# Side-chain chemistry at a nanobody interface with a FabZ family dehydratase

A protein surface that mixes hydrophobic side chains with charged ones poses a double problem: a binder must cover the nonpolar groups while leaving the polar ones either solvated or paired. The site considered here is such a surface, formed mostly by strands and loops of a 3-hydroxyacyl-ACP dehydratase FabZ family protein from Breoghania sp. All structures and binding outcomes below are computed, and none is measured.

Target sequence: MSDTTVVTRDVGTCGVVFPSCESLLKHRQPFLFVSQGVIDKEDGSARCDYRFDEDAWFFEGHFPQAPIVPGVLVLEMAAQTANTVLSARCERPVKAYLVSVQNAVFKAPVGAGDTIVAHARLMDGSQTQRKLASGDFLRFKVSVRRDETVCMRGEVTLCLAD

Starting nanobody (VHH, 118 residues): QVKLEESGGGLVQAGGSLRLSCAASGRTGILGVMGWFRQTPGKERELVAAIFLRASFSHYADSVKGRFTISRDNAKSTVYLQMNSLKPEDTAVYYCAANDKYSSDTYWGPGTQVTVSS

Folding the sequences together gives this model.
């Protein structure tokens, strides 16, 4: 006898969650660039996906008749992915400011209708074990991929603001 | 409502292989991520592997990378876990999990026992 049970509350998952990313972020449309995630609170990492719809507001100007996602918005997606790590650790949506960007390289364009996955991981593994506080600076290694193609990589520093 | 049902667990010698299946039924269009967790008695469930259904991107725990492969049937809401080079440490109850892409809810199957003997 097989009996499939749907449980809405997860107990004992070693800190890994599958969130709707909106539930873990203060960001909202039109400035929300992550959809679903796999987030590991213990190792300080997250992967989030997103699809840039063909009718997104920025394509009108970037570039007329040649839609390309602005590199800064690919970077923003990566920063929002890093923010989900902080929110998951705090067990609530938290606000964080993007304070600095280091070693960013944009390796391939992201087009209208592309689906991409961002990966963010805390660079200092010891920070995965300590309590987060407002004013903390947290540095993440980040990358964004379309399938096997790396579109962007670099590092971002977030400052926890609440 | 989404229902998850695992199959394919069992007893296997160290170094052997097993393939787990997870069939999803019901309103499966709401699912965004599916994956496998495992649990040993007295410990919390740990992630084994996950797949982003829209992106077809797969993620693995370090302990299984290179030995396990998550995949899906393109025509069905079924996800597979191919487990090769099994070790006694892989002995656990394996749970299929999936998220609702519109909420934080996670759906769980009832689990299937995998036992790897030395």
């Amino acid at each position: 006898m097989s009996d499939t049970t749907v449980v809405t509350r997860d107990v004992g998952t070693c800190g890994v969650v599958f969130p709707s990313c909106e539930s873990l972020l203060k960001h909202r449309q039109p400035f929300l660039f992550v959809s679903q995630g796999v987030i590991d609170k213990e190792d300080g990492s997250a992967r989030c996906d997103y699809r840039f719809d063909e009718d997104a507001w920025f394509f009108e100007g970037h570039f007329p008749q040649a839609p390309i996602v602005p590199g800064v918005l690919v970077l923003e997606m990566a920063a929002q992915t890093a923010n989900t790590v902080l929110s998951a650790r705090c067990e609530r949506p938290v606000k964080a400011y993007l304070v600095s960007v280091q070693n960013a390289v944009f390796k391939a364009p992201v087009g209208a209708g592309d689906t991409i996955v961002a990966h963010a991981r805390l660079m200092d593994g010891s920070q995965t074990q300590r309590k987060l506080a407002s004013g903390d600076f947290l540095r993440f290694k980040v990358s964004v991929r379309r399938d096997e193609t790396v579109c962007m990589r670099g590092e971002v520093t977030l400052c926890l603001a609440d | 409502q989404v229902k998850l049902e695992e199959s394919g667990g069992g007893l296997v010698q160290a170094g052997g292989s097993l393939r787990l299946s997870c069939a999803a039924s019901g309103r499966t269009g709401i699912l965004g991520v599916m994956g496998w967790f495992r649990q040993t008695p007295g410990k919390e469930r740990e992630l084994v592997a996950a797949i982003f259904l829209r992106a077809s991107f797969s993620h693995y725990a370090d302990s299984v990378k290179g030995r396990f492969t998550i995949s899906r049937d393109n025509a069905k809401s079924t996800v597979y876990l191919q487990m090769n080079s099994l070790k006694p440490e892989d002995t656990a109850v394996y749970y299929c999990a999936a998220n609702d892409k519109y909420s934080s809810d996670t759906y769980w199957g009832p689990g299937t026992q995998v036992t790897v003997s030395s």

Numbering is sequential along each chain and follows no antibody scheme. Residues belong to the nanobody unless assigned to the target. Each trial modifies the template, meaning the best design so far, and is compared with it.

## CDR3 and the adjoining CDR1

Trial 1 makes S104→D in CDR3. The starting design has no reliably modelled binding mode, so the serine has no assignable contacts. By prediction, the substitution probably improves binding. D104 hydrogen-bonds to target S23 and to the backbone of target S20, suggesting that a carboxylate anchors the loop by accepting bonds from neighbouring donors. This design becomes the template.

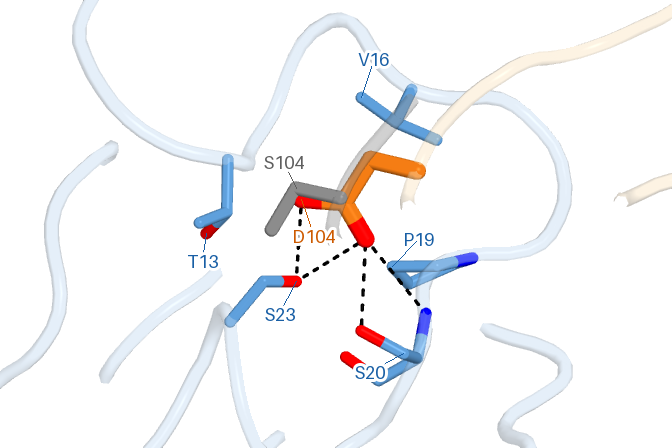
S104→D beside target V16, P19, S20 and S23, with the old side chain in gray, the new one in orange and target residues in blue. Dashes in these pictures mark polar contacts in a single prediction; the text counts only contacts that most of the models share.

Trial 2 combines G32→S + N99→D. G32 in CDR1 grazes target Q36, while N99 in CDR3 rests against target F18 and hydrogen-bonds to its backbone and to target Q36. The takeaway is that predicted binding deteriorates sharply. No dependable complex emerges. Aspartate lacks the amide donor of asparagine, a plausible cause, although the two substitutions are not separated.

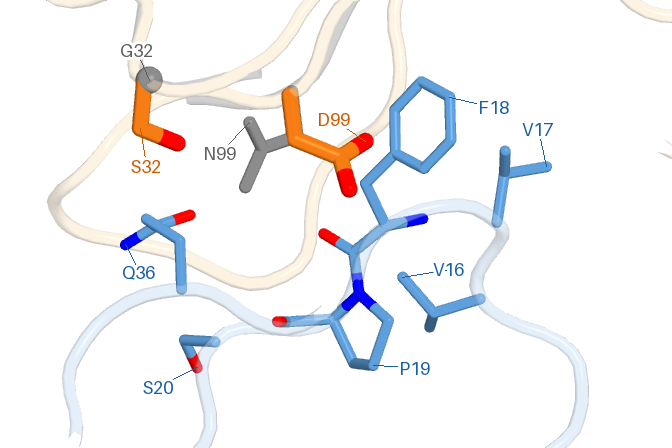
G32→S + N99→D laid onto the earlier design's pose, near target V17, F18 and Q36.

## CDR2 and the loops around target Q36

Trial 3, R54→G, removes a CDR2 side chain that forms a salt bridge with target D49, hydrogen-bonds to target S35 and contacts target T115. The change seems not to matter for predicted binding, and the template is retained. Glycine makes no lasting contact, F52 loses its packing against target Q36 and G37, and K101 loses its backbone bond to target Q36. Framework D62 gains a salt bridge with target R121, which may compensate, although K65 also approaches that positive charge.

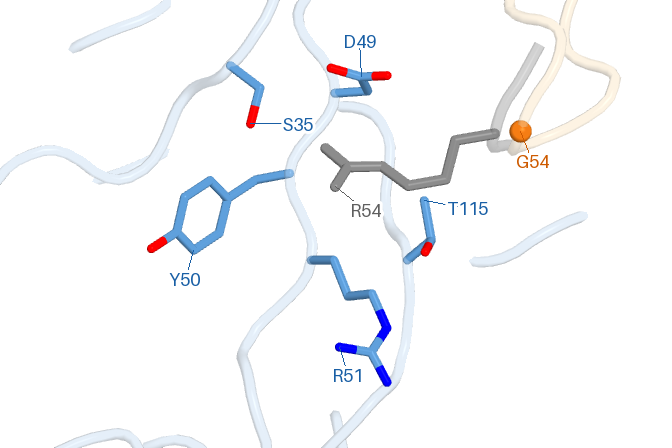
R54→G with target S35, D49, R51 and T115.

Trial 4 introduces S58→A + K101→L. S58 in CDR2 brushes target R47, and K101 in CDR3 lies against target Q36, bonding to it through the main chain. This binder is predicted to underperform the template and cannot be placed with confidence. Leucine keeps the same backbone groups, so any effect on that bond is presumably indirect, and either substitution could be responsible.

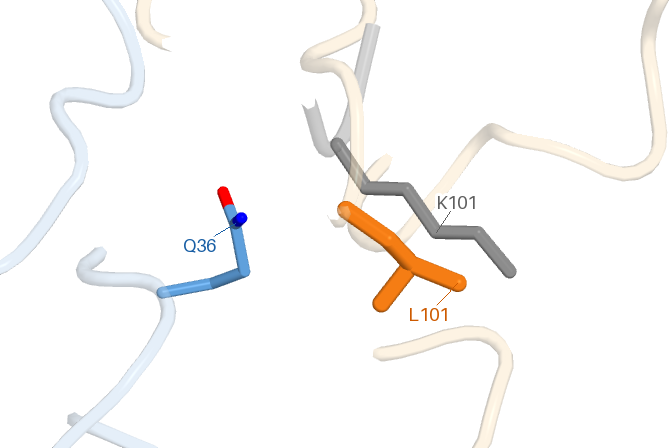
K101→L beside target Q36.

Trial 5 pairs R27→L + N99→W. R27 in CDR1 has no persistent partner, whereas N99 bonds to target Q36 and the backbone of target F18. Modelled binding after these substitutions is far weaker, with no well-defined complex. An indole is probably too large to stand in for the amide. Both replacements of N99 accompany large losses, which implicates the position without isolating it.

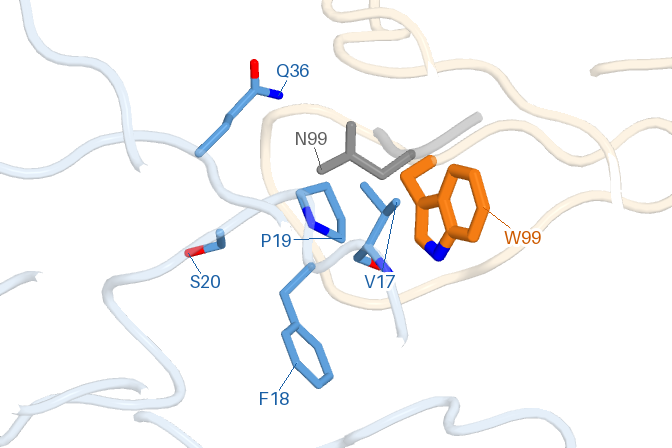
N99→W among target V17, F18, P19, S20 and Q36.

Trial 6 tests G32→Y alone, at the glycine that skims target Q36. In the model it probably impairs binding, and the nanobody's placement becomes uncertain. The likely explanation is that the space beside target Q36 cannot accommodate an aromatic ring.

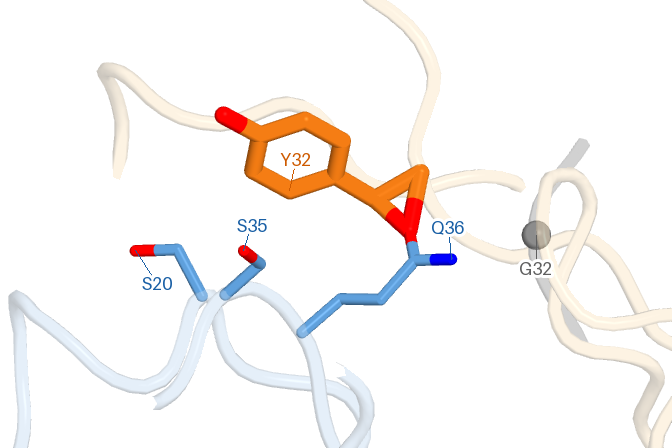
G32→Y near target S20, S35 and Q36.

## CDR2 against the target strands

Trial 7, F57→Y, adds a hydroxyl to a ring lying against target R47, V117 and R145. The upshot is that predicted binding holds steady, and the template is unchanged. Tyrosine keeps the same packing partners, so the hydroxyl appears to add little. Elsewhere, D104 loses its bond to the backbone of target S20.

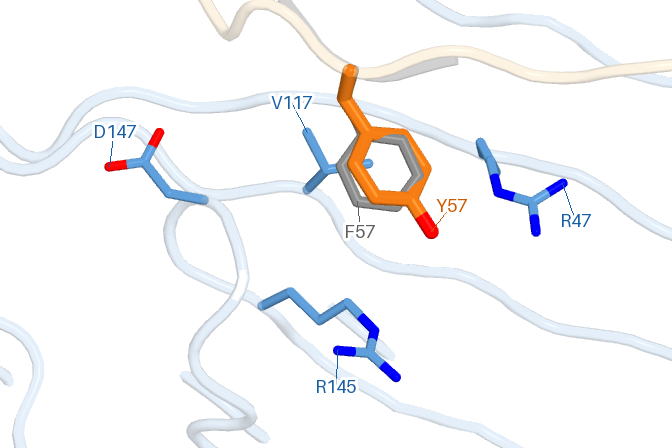
F57→Y with target R47, V117, R145 and D147.

Trial 8 makes F52→K + R54→Y. F52 spreads across target Q36, G37, V38, R47, C48 and D49, and R54 engages target S35, D49 and T115. The pair seems to hurt predicted binding severely, leaving no credible docked arrangement. Because position 54 tolerates glycine, loss of the broad F52 ring is the likelier cause, though a tyrosine at 54 could bring problems of its own.

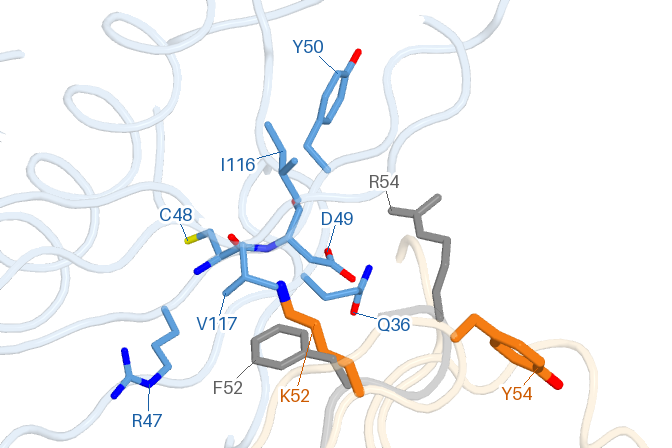
F52→K + R54→Y laid onto the earlier design's pose, near target Q36, R47, C48 and D49.

## The rim of the interface

Trial 9 introduces M34→Y + S103→L. M34 in CDR1 has marginal contact with target F18, as does S103 in CDR3 with target S20. The resulting binder is expected to fall short of the template, and its orientation is unresolved. Both side chains grow, so crowding is possible, but such light contacts do not establish a cause.

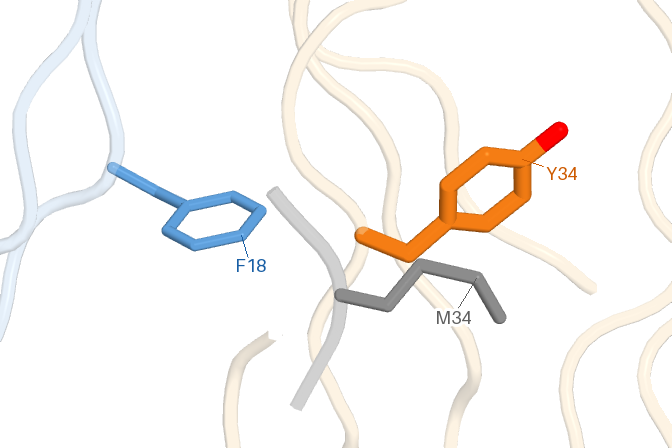
M34→Y beside target F18.

Trial 10 combines S58→R + D105→P. S58 only just reaches target R47, and D105 in CDR3 grazes target V7 and R9. Computed binding deteriorates after the change, and no reliable complex is obtained. The new arginine may repel target R47, or proline may distort the backbone next to D104.

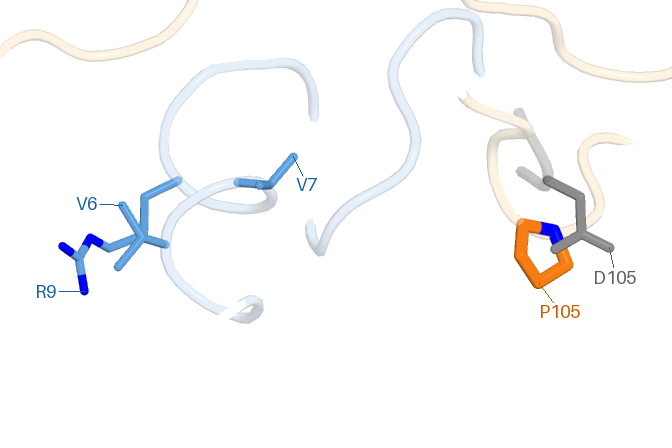
D105→P near target V6, V7 and R9.

Trial 11, R54→K + D100→E, preserves both charges. R54 pairs with target D49 and also contacts target S35 and T115, while D100 in CDR3 lightly touches target Q36. The prediction is that this probably impairs binding. The variant has no settled binding mode. The tolerance for glycine at 54 casts suspicion on the longer glutamate, but the contacts do not explain the loss.

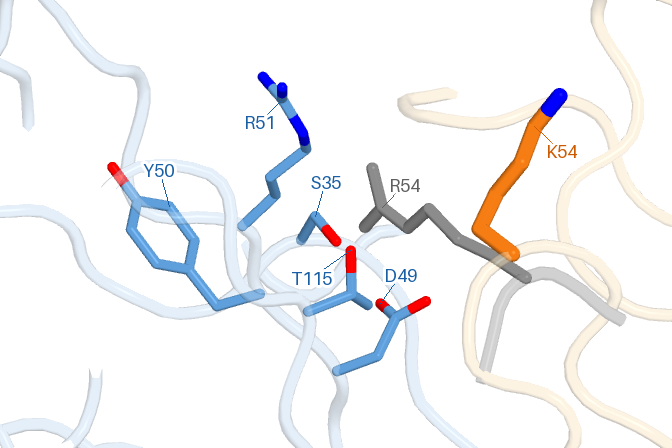
R54→K with target S35, D49, R51 and T115.

Trial 12 makes D105→N + Y107→E in CDR3. D105 skims target V7 and R9, and Y107 has no regular partner. On balance, predicted binding holds steady, and neither substitution is kept. Neither new residue holds a contact, but the nanobody shifts. T106 gains hydrogen bonds to the backbone of target V17 and G15, and K65 nears the like charge of target R121. V33 loses its packing on target V38, while F52 loses its packing and N99 its bond at target Q36. These gains and losses may cancel.

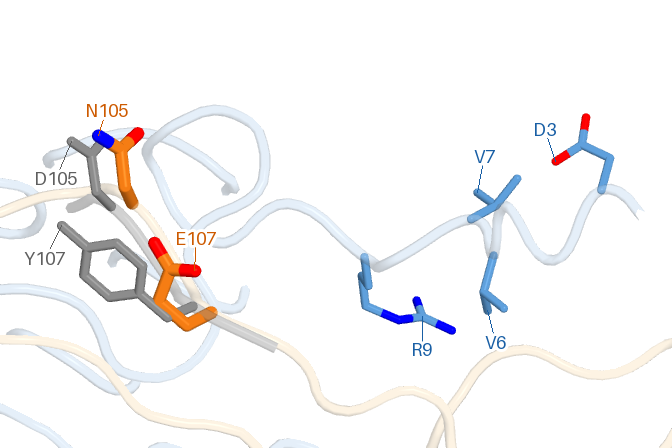
D105→N + Y107→E near target D3, V6, V7 and R9.

## The surface around target R47 and Q36

Trial 13 pairs F57→H + D105→E. F57 lies against target R47, V117 and R145, and D105 has glancing contact with target V7 and R9. This binder is predicted to outbind the template by a wide margin and replaces it. H57 still packs against target R47 and V117 and now hydrogen-bonds to that arginine, while E105 has no stable contact. D62 gains a salt bridge with target R121, K65 approaches the same residue, and N99 loses its bond to target Q36. An imidazole that both packs and bonds is a plausible source of the gain, although E105 may contribute indirectly.

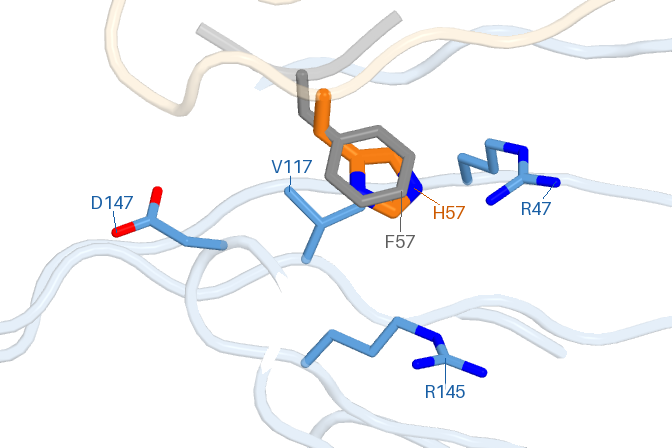
F57→H with target R47, V117, R145 and D147.

Trial 14 introduces G32→A + S56→N. G32 brushes target Q36, and S56 in CDR2 scarcely reaches target D147. Modelled binding improves, and both substitutions enter the template. A32 now packs against target Q36, whereas N56 has no consistent partner. A methyl group may fill a space too small for tyrosine, though its effect is not isolated.

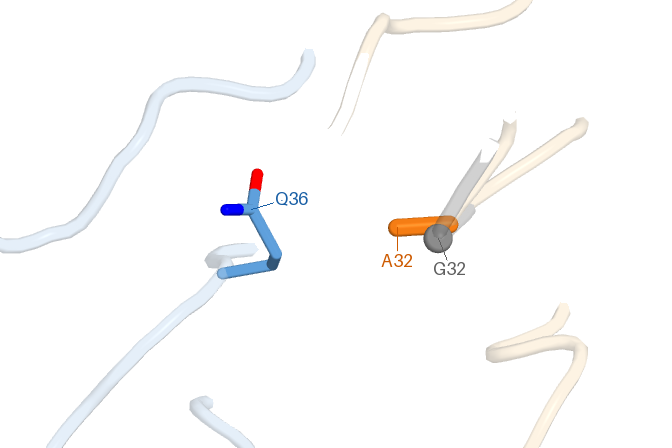
G32→A beside target Q36.

Trial 15 tests H59→Y in CDR2. The histidine sits against target V38, D40 and R47 and hydrogen-bonds to both of the charged residues. By prediction, the substitution probably impairs binding greatly. No trustworthy complex remains. Imidazole can donate and accept hydrogen bonds within a compact ring, a geometry that the longer tyrosine is unlikely to reproduce.

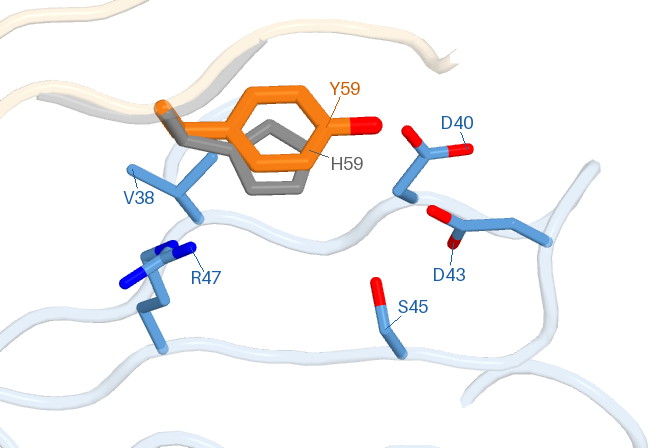
H59→Y laid onto the earlier design's pose, near target V38, D40 and R47.

Trial 16 combines H57→F + Y102→L. H57 bonds to target R47 and packs against it and target V117, while Y102 in CDR3 makes no sustained contact. The result is a steep decline in predicted binding, without a defined binding mode. Loss of the histidine's hydrogen bond fits trial 13. However, earlier designs dock with F57, so Y102 may also matter, perhaps by supporting its loop.

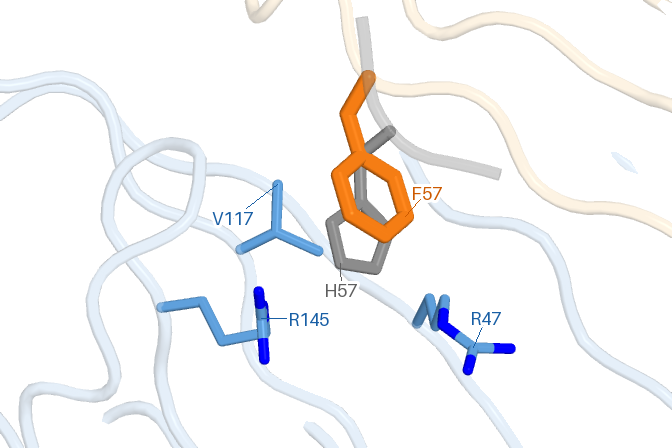
H57→F with target R47, V117 and R145.

## The interface as a whole

The best design is that of trial 14, carrying G32→A + S56→N + F57→H + S104→D + D105→E. Its interface is modelled with confidence, and its predicted binding is far better than that of the starting nanobody.

Final sequence: QVKLEESGGGLVQAGGSLRLSCAASGRTGILAVMGWFRQTPGKERELVAAIFLRANHSHYADSVKGRFTISRDNAKSTVYLQMNSLKPEDTAVYYCAANDKYSDETYWGPGTQVTVSS

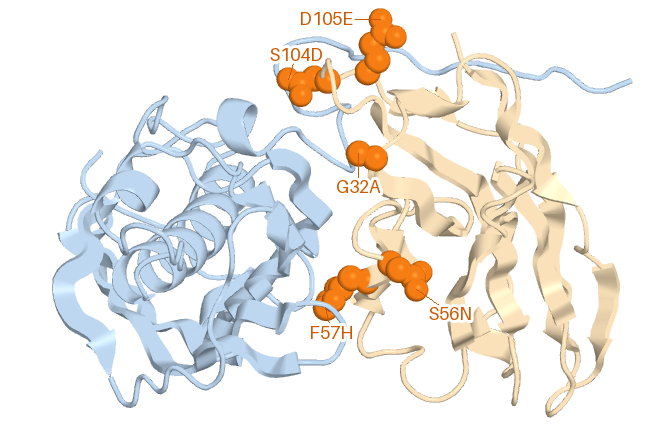
The final complex, with the target in pale blue, the nanobody in pale orange and side chains that differ from the start as orange spheres.

The predictions favor precise polar contacts around a nonpolar centre. In CDR3, they favor aspartate at 104, which in the final model bonds to target S20 and packs against target V16, and probably asparagine at 99 for the backbone of target F18. In CDR2, they favor histidine at 59 for target D40 and R47. Paired substitutions also point to histidine at 57, phenylalanine at 52 and a small alanine at 32. V33, F37, L47, A50, T106 and W108 together cover target V17, F18 and V38, although no trial varies them.

Position 54 appears less demanding, since it accepts glycine and its arginine ends up near the like charge of target R51. Position 105 makes little contact and carries aspartate, asparagine or glutamate in designs that dock. The predictions argue against tyrosine at 32 or 59 and, less directly, against lysine at 52, proline at 105, and aspartate or tryptophan in place of the amide at 99.